The starting design is a nanobody (VHH) that sets all three CDR loops against a bacterial HI0074 family nucleotidyltransferase substrate binding protein. All structures and outcomes described here are computed, and none has been measured.

Target sequence: MTNTENIRWKQRFQNFEKALTVFKDRCSDVKVHPKGSKYYDAFQMALVQAFEILIELSWKVLKDYLENEGYTEVQTGKRAFRQAFQDGMIENGEVWLKALEIRNHTSHIYDVSILEDLNVFVIESFLPEVKKLHNTLQAEL

Starting nanobody: QLQLVESGGGLVQAGGSMRLSCAASRNINRIIMGWHRQAPGKQRELVAKINRRGTDYADSVKGRFTISRDNTKNTVYLQMNSLKVEDTAVYYCAARFPGSEELYWGQGTQVTVSS

Predicted complex (target, then binder):
Amino acid sequence: MTNTENIRWKQRFQNFEKALTVFKDRCSDVKVHPKGSKYYDAFQMALVQAFEILIELSWKVLKDYLENEGYTEVQTGKRAFRQAFQDGMIENGEVWLKALEIRNHTSHIYDVSILEDLNVFVIESFLPEVKKLHNTLQAEL
Amino acid sequence: QLQLVESGGGLVQAGGSMRLSCAASRNINRIIMGWHRQAPGKQRELVAKINRRGTDYADSVKGRFTISRDNTKNTVYLQMNSLKVEDTAVYYCAARFPGSEELYWGQGTQVTVSS
Repeated sequence: MTNTENIRWKQRFQNFEKALTVFKDRCSDVKVHPKGSKYYDAFQMALVQAFEILIELSWKVLKDYLENEGYTEVQTGKRAFRQAFQDGMIENGEVWLKALEIRNHTSHIYDVSILEDLNVFVIESFLPEVKKLHNTLQAEL
Repeated sequence: QLQLVESGGGLVQAGGSMRLSCAASRNINRIIMGWHRQAPGKQRELVAKINRRGTDYADSVKGRFTISRDNTKNTVYLQMNSLKVEDTAVYYCAARFPGSEELYWGQGTQVTVSS
């Protein structure tokens, strides 16, 4: 029983799980060290990086999974999330599309107020959705 | 969002048969679908569920009811045979996405089994 070792999406899923663990830790770090604390800026920057890595792995593991299921029009993050939504693998497609949009703009953001809005979104909206995706893919192993 | 619309309920004689349908507003390939029922004065109970891996039934309906699905129509069916007066209830279609505990419900359809 070595299907995980031989199937591309299952290999990618291992990296997704590692990225999710890091992301959850960074969400906790930002909660424990709120704005105004000594290390807040460092933890917030780490959260942004963990989010960027996780959203990338999220759509790539979905792409690999959907290709393994025979879908062909899933070569971008937007297409992968739309197909996953249509197939019923994800519930709130709008959260995933917003996450992609935010990721596309985070590489050059220095505005503190934009970063605080990002924290709210990733902790309150994105984290629950990505946990549900993890549960869904885990059940497919 | 997910919308569910039941149909097929009505009045049937004991010993008779009836088929309920539940149309979903989205593809149901990955969605866990089920039927629940609520008799007057009782709590809502699970009757049957179906997912990609199989079906499960309440003991009170095993051998008499069959849940099935047609993914091309985004529809789940409950075939009810050998109906008893005790099967009288409002039947609700229910669904949840994999990885989630939240249930979506239809409006319900009345099934009345007369003696």

Residues are numbered sequentially along each chain, without an antibody scheme. CDR1 lies along the target's Phe85 to Glu91, where a helix runs into a loop, and reaches Tyr65 and Glu69. CDR2 meets the target near Ala139 and Glu140, while CDR3 spans the loop and the helix bearing Lys132 and Thr136. Each variant is made from, and compared with, the baseline: the best design so far.

## Tyr104Asn

Changing Tyr104 of CDR3 to asparagine ranks worse. The tyrosine rests against the target's Glu91 and hydrogen-bonds to it. Asparagine can also donate a hydrogen bond but is probably too short to reach, although the variant cannot be placed reliably enough to tell.

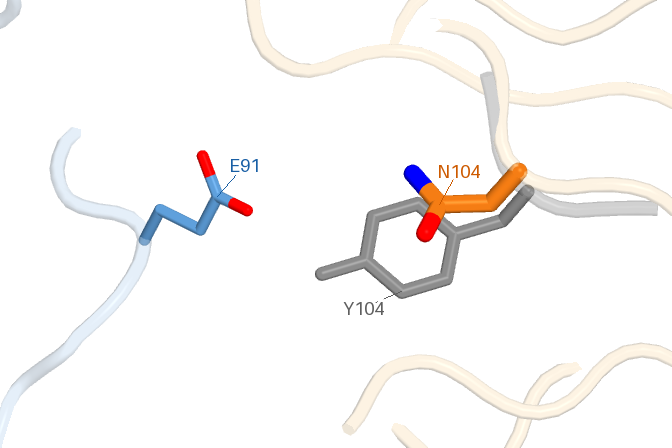
Tyr104Asn beside target Glu91, with the old side chain in gray, the new one in orange and the target in blue. Throughout, dashed lines are the polar contacts of just the one model drawn; the description keeps to bonds found in a majority of the models.

## Arg26Gly

In CDR1, Arg26Gly is computed to be strongly unfavorable. Arg26 lies against the target's Phe85 and hydrogen-bonds to the backbone of Phe85, Ile90 and Glu91. A guanidinium group suits the exposed carbonyls where a helix ends, and removing the side chain presumably costs the binder an anchor.

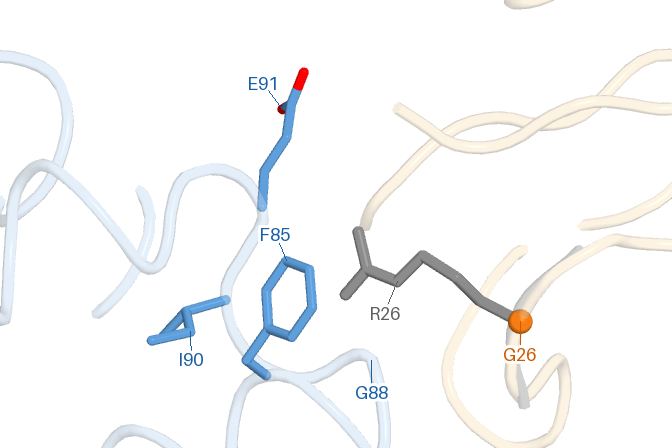
Arg26Gly, overlaid on the baseline pose, with target Phe85, Gly88, Ile90 and Glu91.

## Arg26Trp

Tryptophan at the same position is predicted to be harmful. Its placement is uncertain, but an indole has only one hydrogen-bond donor and no charge. Together with the glycine result, this suggests that bulk cannot replace arginine's bonds to the target backbone.

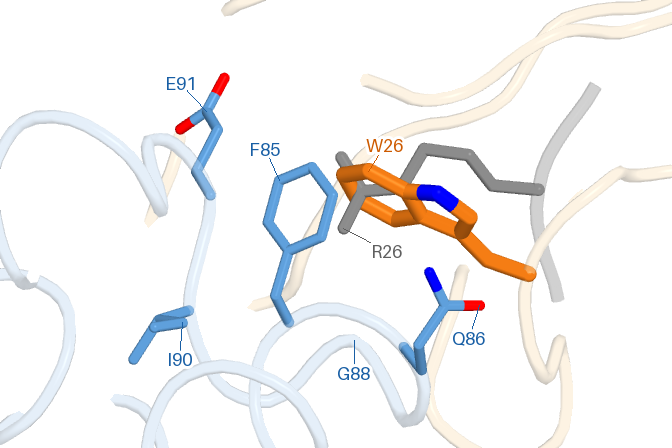
Arg26Trp among target Phe85, Gln86, Gly88, Ile90 and Glu91.

## Ser100Gln

The CDR3 change Ser100Gln ranks far worse. Serine sits against the target's Lys132, and the longer glutamine may crowd that spot. With no dependable model of the variant, this modest contact leaves the size of the loss unexplained.

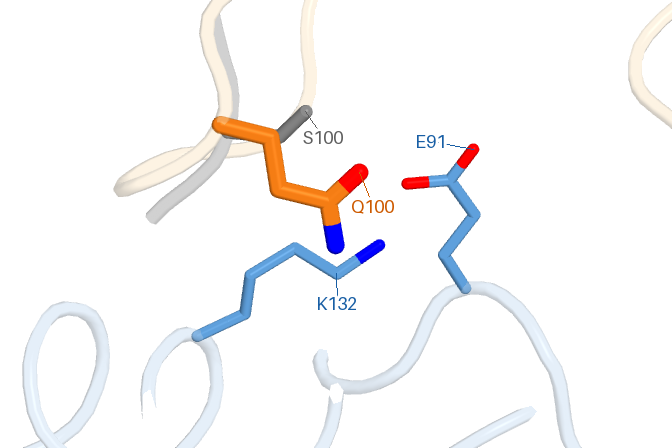
Ser100Gln, overlaid on the baseline pose, near target Glu91 and Lys132.

## Asn29Arg and Ile31Trp

Made together in CDR1, Asn29Arg and Ile31Trp are predicted to be very harmful. Asn29 hydrogen-bonds to the target's Asp87, while Ile31 has no consistent partner. Two larger side chains may keep the loop from seating, but neither can be blamed alone.

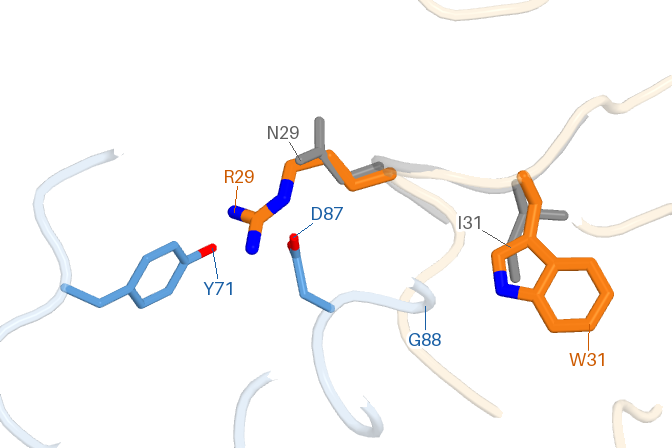
Asn29Arg and Ile31Trp, overlaid on the baseline pose, with target Tyr71, Asp87 and Gly88.

## Pro98Ala and Gly99Ala

The CDR3 pair Pro98Ala and Gly99Ala is computed to be unfavorable. Pro98 leans on the target's Thr136, and Gly99 grazes Lys132, Asn135 and Thr136. Proline restrains a backbone and glycine permits unusual turns, so either alanine could alter how the loop meets this helix.

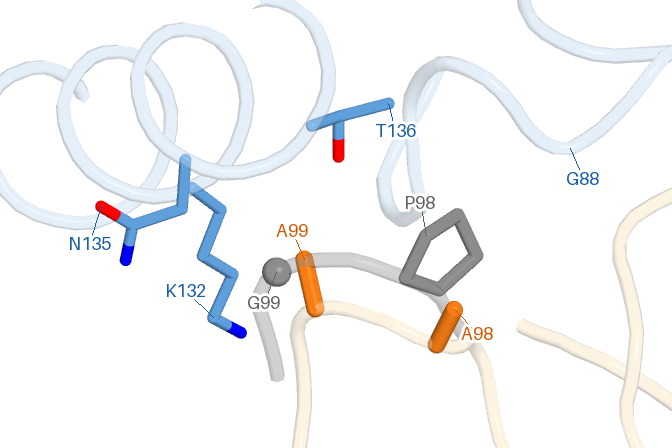
Pro98Ala and Gly99Ala with target Gly88, Lys132, Asn135 and Thr136.

## Arg53Phe

With Arg53Phe in CDR2, the design ranks worse. Arg53 hydrogen-bonds to the backbone of the target's Ala139, near a helix end where positive charge is generally welcome. Phenylalanine offers neither donor nor charge, a likely reason for the decline.

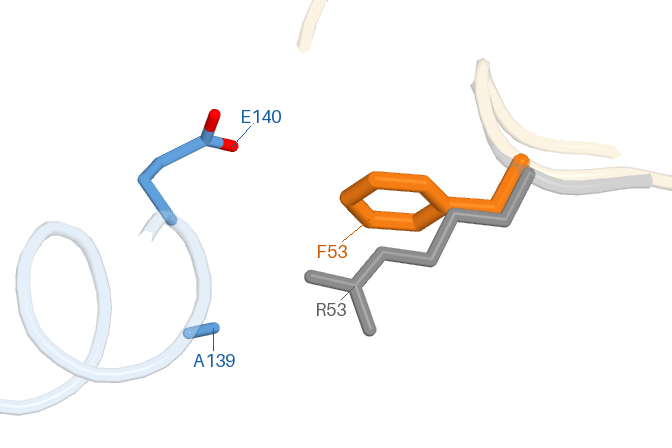
Arg53Phe, overlaid on the baseline pose, beside target Ala139 and Glu140.

## Phe97Tyr

Phe97Tyr, in CDR3, is computed to be highly unfavorable. The phenyl ring covers the target's Gly88 and Glu91, and glycine lets a flat ring come close to the backbone. The added hydroxyl may find no room or bonding partner there, though its position is unresolved.

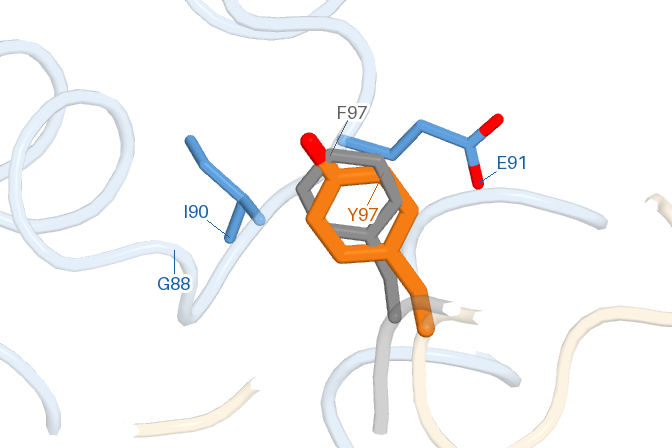
Phe97Tyr, overlaid on the baseline pose, with target Gly88, Ile90 and Glu91.

## Arg30Val

The prediction for Arg30Val in CDR1 is that it is harmful. Arg30 lies against the target's Tyr65, Asp87, Gly88 and Met89, hydrogen-bonds to Tyr65, and forms salt bridges with Glu69 and Asp87. A short, branched valine cannot make these side-chain bonds and probably leaves the site underfilled.

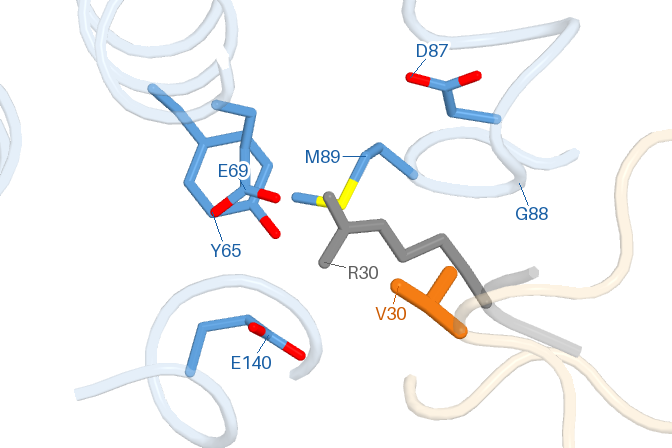
Arg30Val amid target Tyr65, Glu69, Asp87, Gly88, Met89 and Glu140.

## Arg30His and Ser100Asn

Combining Arg30His with Ser100Asn ranks worse, so the starting design remains the baseline. A mostly neutral histidine would give up arginine's salt bridges, while asparagine adds bulk beside the target's Lys132. The earlier glutamine result casts suspicion on position 100, but this variant yields no trustworthy geometry and does not separate the changes.

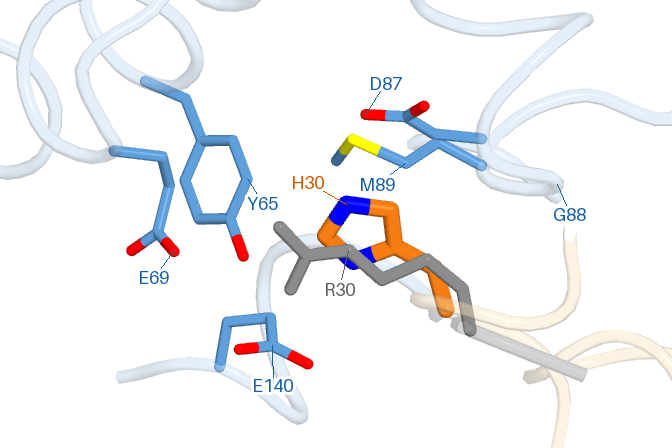
Arg30His with target Tyr65, Glu69, Asp87, Gly88, Met89 and Glu140.

## Arg30His and Pro98Thr

Combining Arg30His with Pro98Thr ranks better, and both changes enter the baseline. His30 loses the salt bridges but keeps contact with the target's Tyr65, Asp87, Gly88 and Met89. It also reaches Glu140 and forms a backbone-to-backbone hydrogen bond with Asp87. Thr98 rests on the target's Thr136, as proline did.

Position 30 therefore seems able to do without salt bridges when a ring fills the site. Since the previous variant also carries His30, the difference between them lies at positions 98 and 100, although neither change here is tested alone.

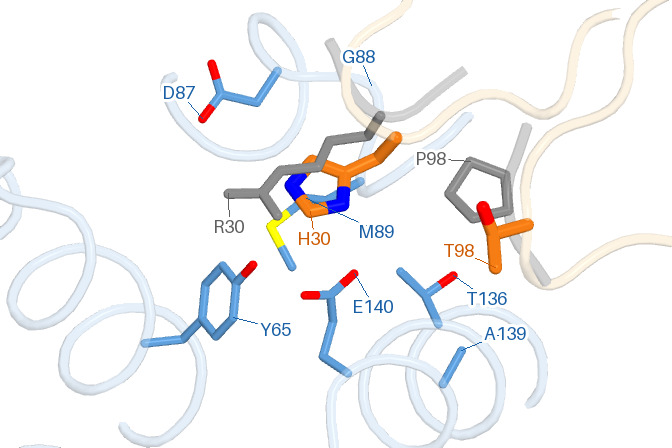
Arg30His and Pro98Thr with target Tyr65, Asp87, Met89, Thr136 and Glu140.

## Phe97His

On the new baseline, Phe97His is predicted to be severely harmful. It puts a smaller, more polar ring where phenylalanine covers the target's Gly88 and Glu91, and no reliable arrangement emerges. Tyrosine and histidine both add polarity, which suggests that this patch prefers a nonpolar ring.

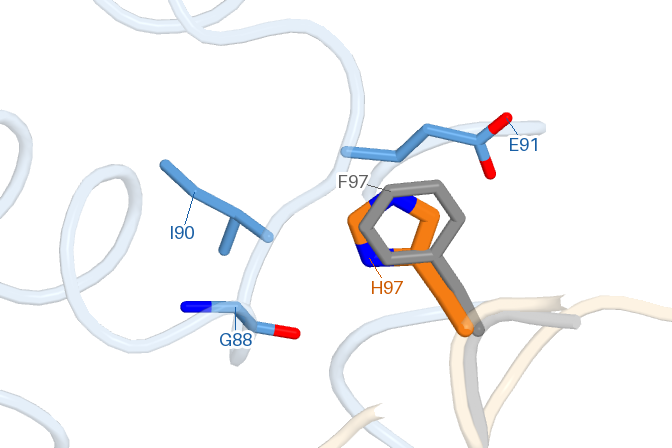
Phe97His next to target Gly88, Ile90 and Glu91.

## Asn29Lys

Asn29Lys in CDR1 is computed to be favorable and is carried forward. In the baseline, Asn29 now only brushes the target's Asp87. The longer, positively charged lysine forms a salt bridge with the target's Glu69, and the binder's Ile31 gains contact with Gly88. Both may contribute. The earlier arginine at position 29 was also positive, but it came with Ile31Trp on a different baseline, so it is no clean test of charge.

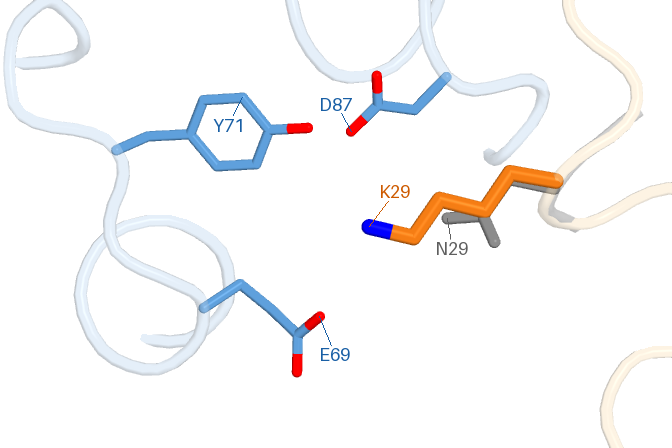
Asn29Lys near target Glu69, Tyr71 and Asp87.

## His30Tyr

Changing His30 to tyrosine is predicted to be helpful, and this variant becomes the baseline. Tyr30 retains histidine's contacts with the target's Tyr65, Asp87 and Met89, including the backbone bond to Asp87. It adds a hydrogen bond to Tyr65 and contact with Glu140, which His30 lacks in the preceding baseline. The binder's Lys29 loses its salt bridge to Glu69, so the fuller fit of the larger ring appears to outweigh that pairing.

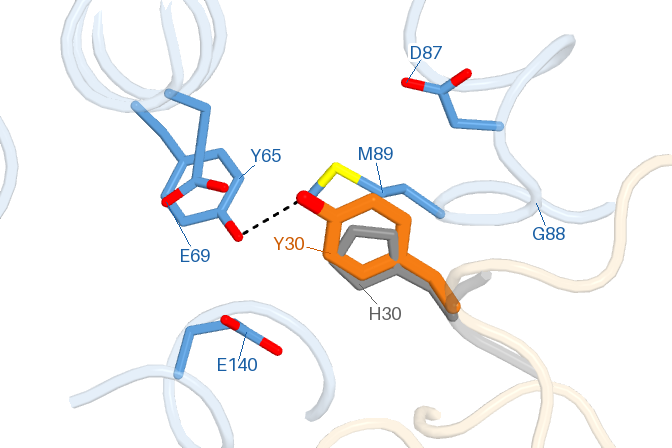
His30Tyr among target Tyr65, Glu69, Asp87, Gly88, Met89 and Glu140.

## Thr98Leu

Thr98Leu in CDR3 is predicted to be harmless, ranking about the same, and the baseline keeps threonine. Thr98 by now only skims the target's Thr136 and Ala139, whereas leucine settles against both. Meanwhile the binder's Ile31 loses contact with Gly88, which may offset the gain.

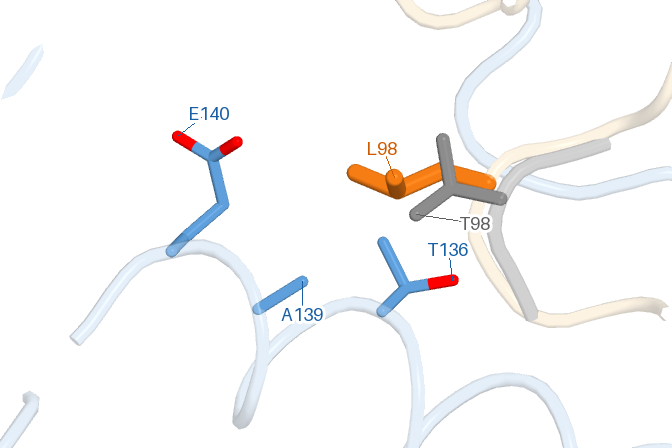
Thr98Leu beside target Thr136, Ala139 and Glu140.

## The best design and the target's preferences

The best design carries Asn29Lys, Arg30Tyr and Pro98Thr. It ranks far better than the start, and its interface is predicted with moderate confidence.

Final nanobody: QLQLVESGGGLVQAGGSMRLSCAASRNIKYIIMGWHRQAPGKQRELVAKINRRGTDYADSVKGRFTISRDNTKNTVYLQMNSLKVEDTAVYYCAARFTGSEELYWGQGTQVTVSS

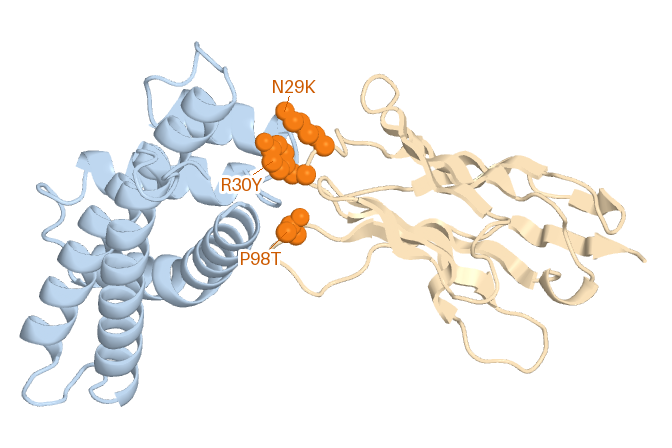
The final complex, with the target in pale blue, the binder in pale orange and side chains that differ from the start as orange spheres.

The predictions favor a binder that grips the target's exposed backbone and covers the surface around Gly88 with rings. Arginine suits binder position 26, bonding to the backbone of Phe85, Ile90 and Glu91, and position 53, which in the final model bonds to that of Ala139 and Leu141. Phenylalanine is preferred at 97, tyrosine at 30 against the target's Tyr65 and Met89, and tyrosine at 104 against Glu91. The binder's Arg52 pairs with Glu140, though no variant tests it.

Lysine is favored at binder position 29, even though its salt bridge does not persist, and position 98 accepts threonine or leucine. Small residues appear to suit 99 and 100, where the glycine backbone bonds to the target's Asn135 and Thr136 and serine meets Lys132. The predictions argue against stripping hydrogen-bond donors from 26 or 53, placing short side chains at 30 or 104, lengthening 100, or putting a polar ring at 97.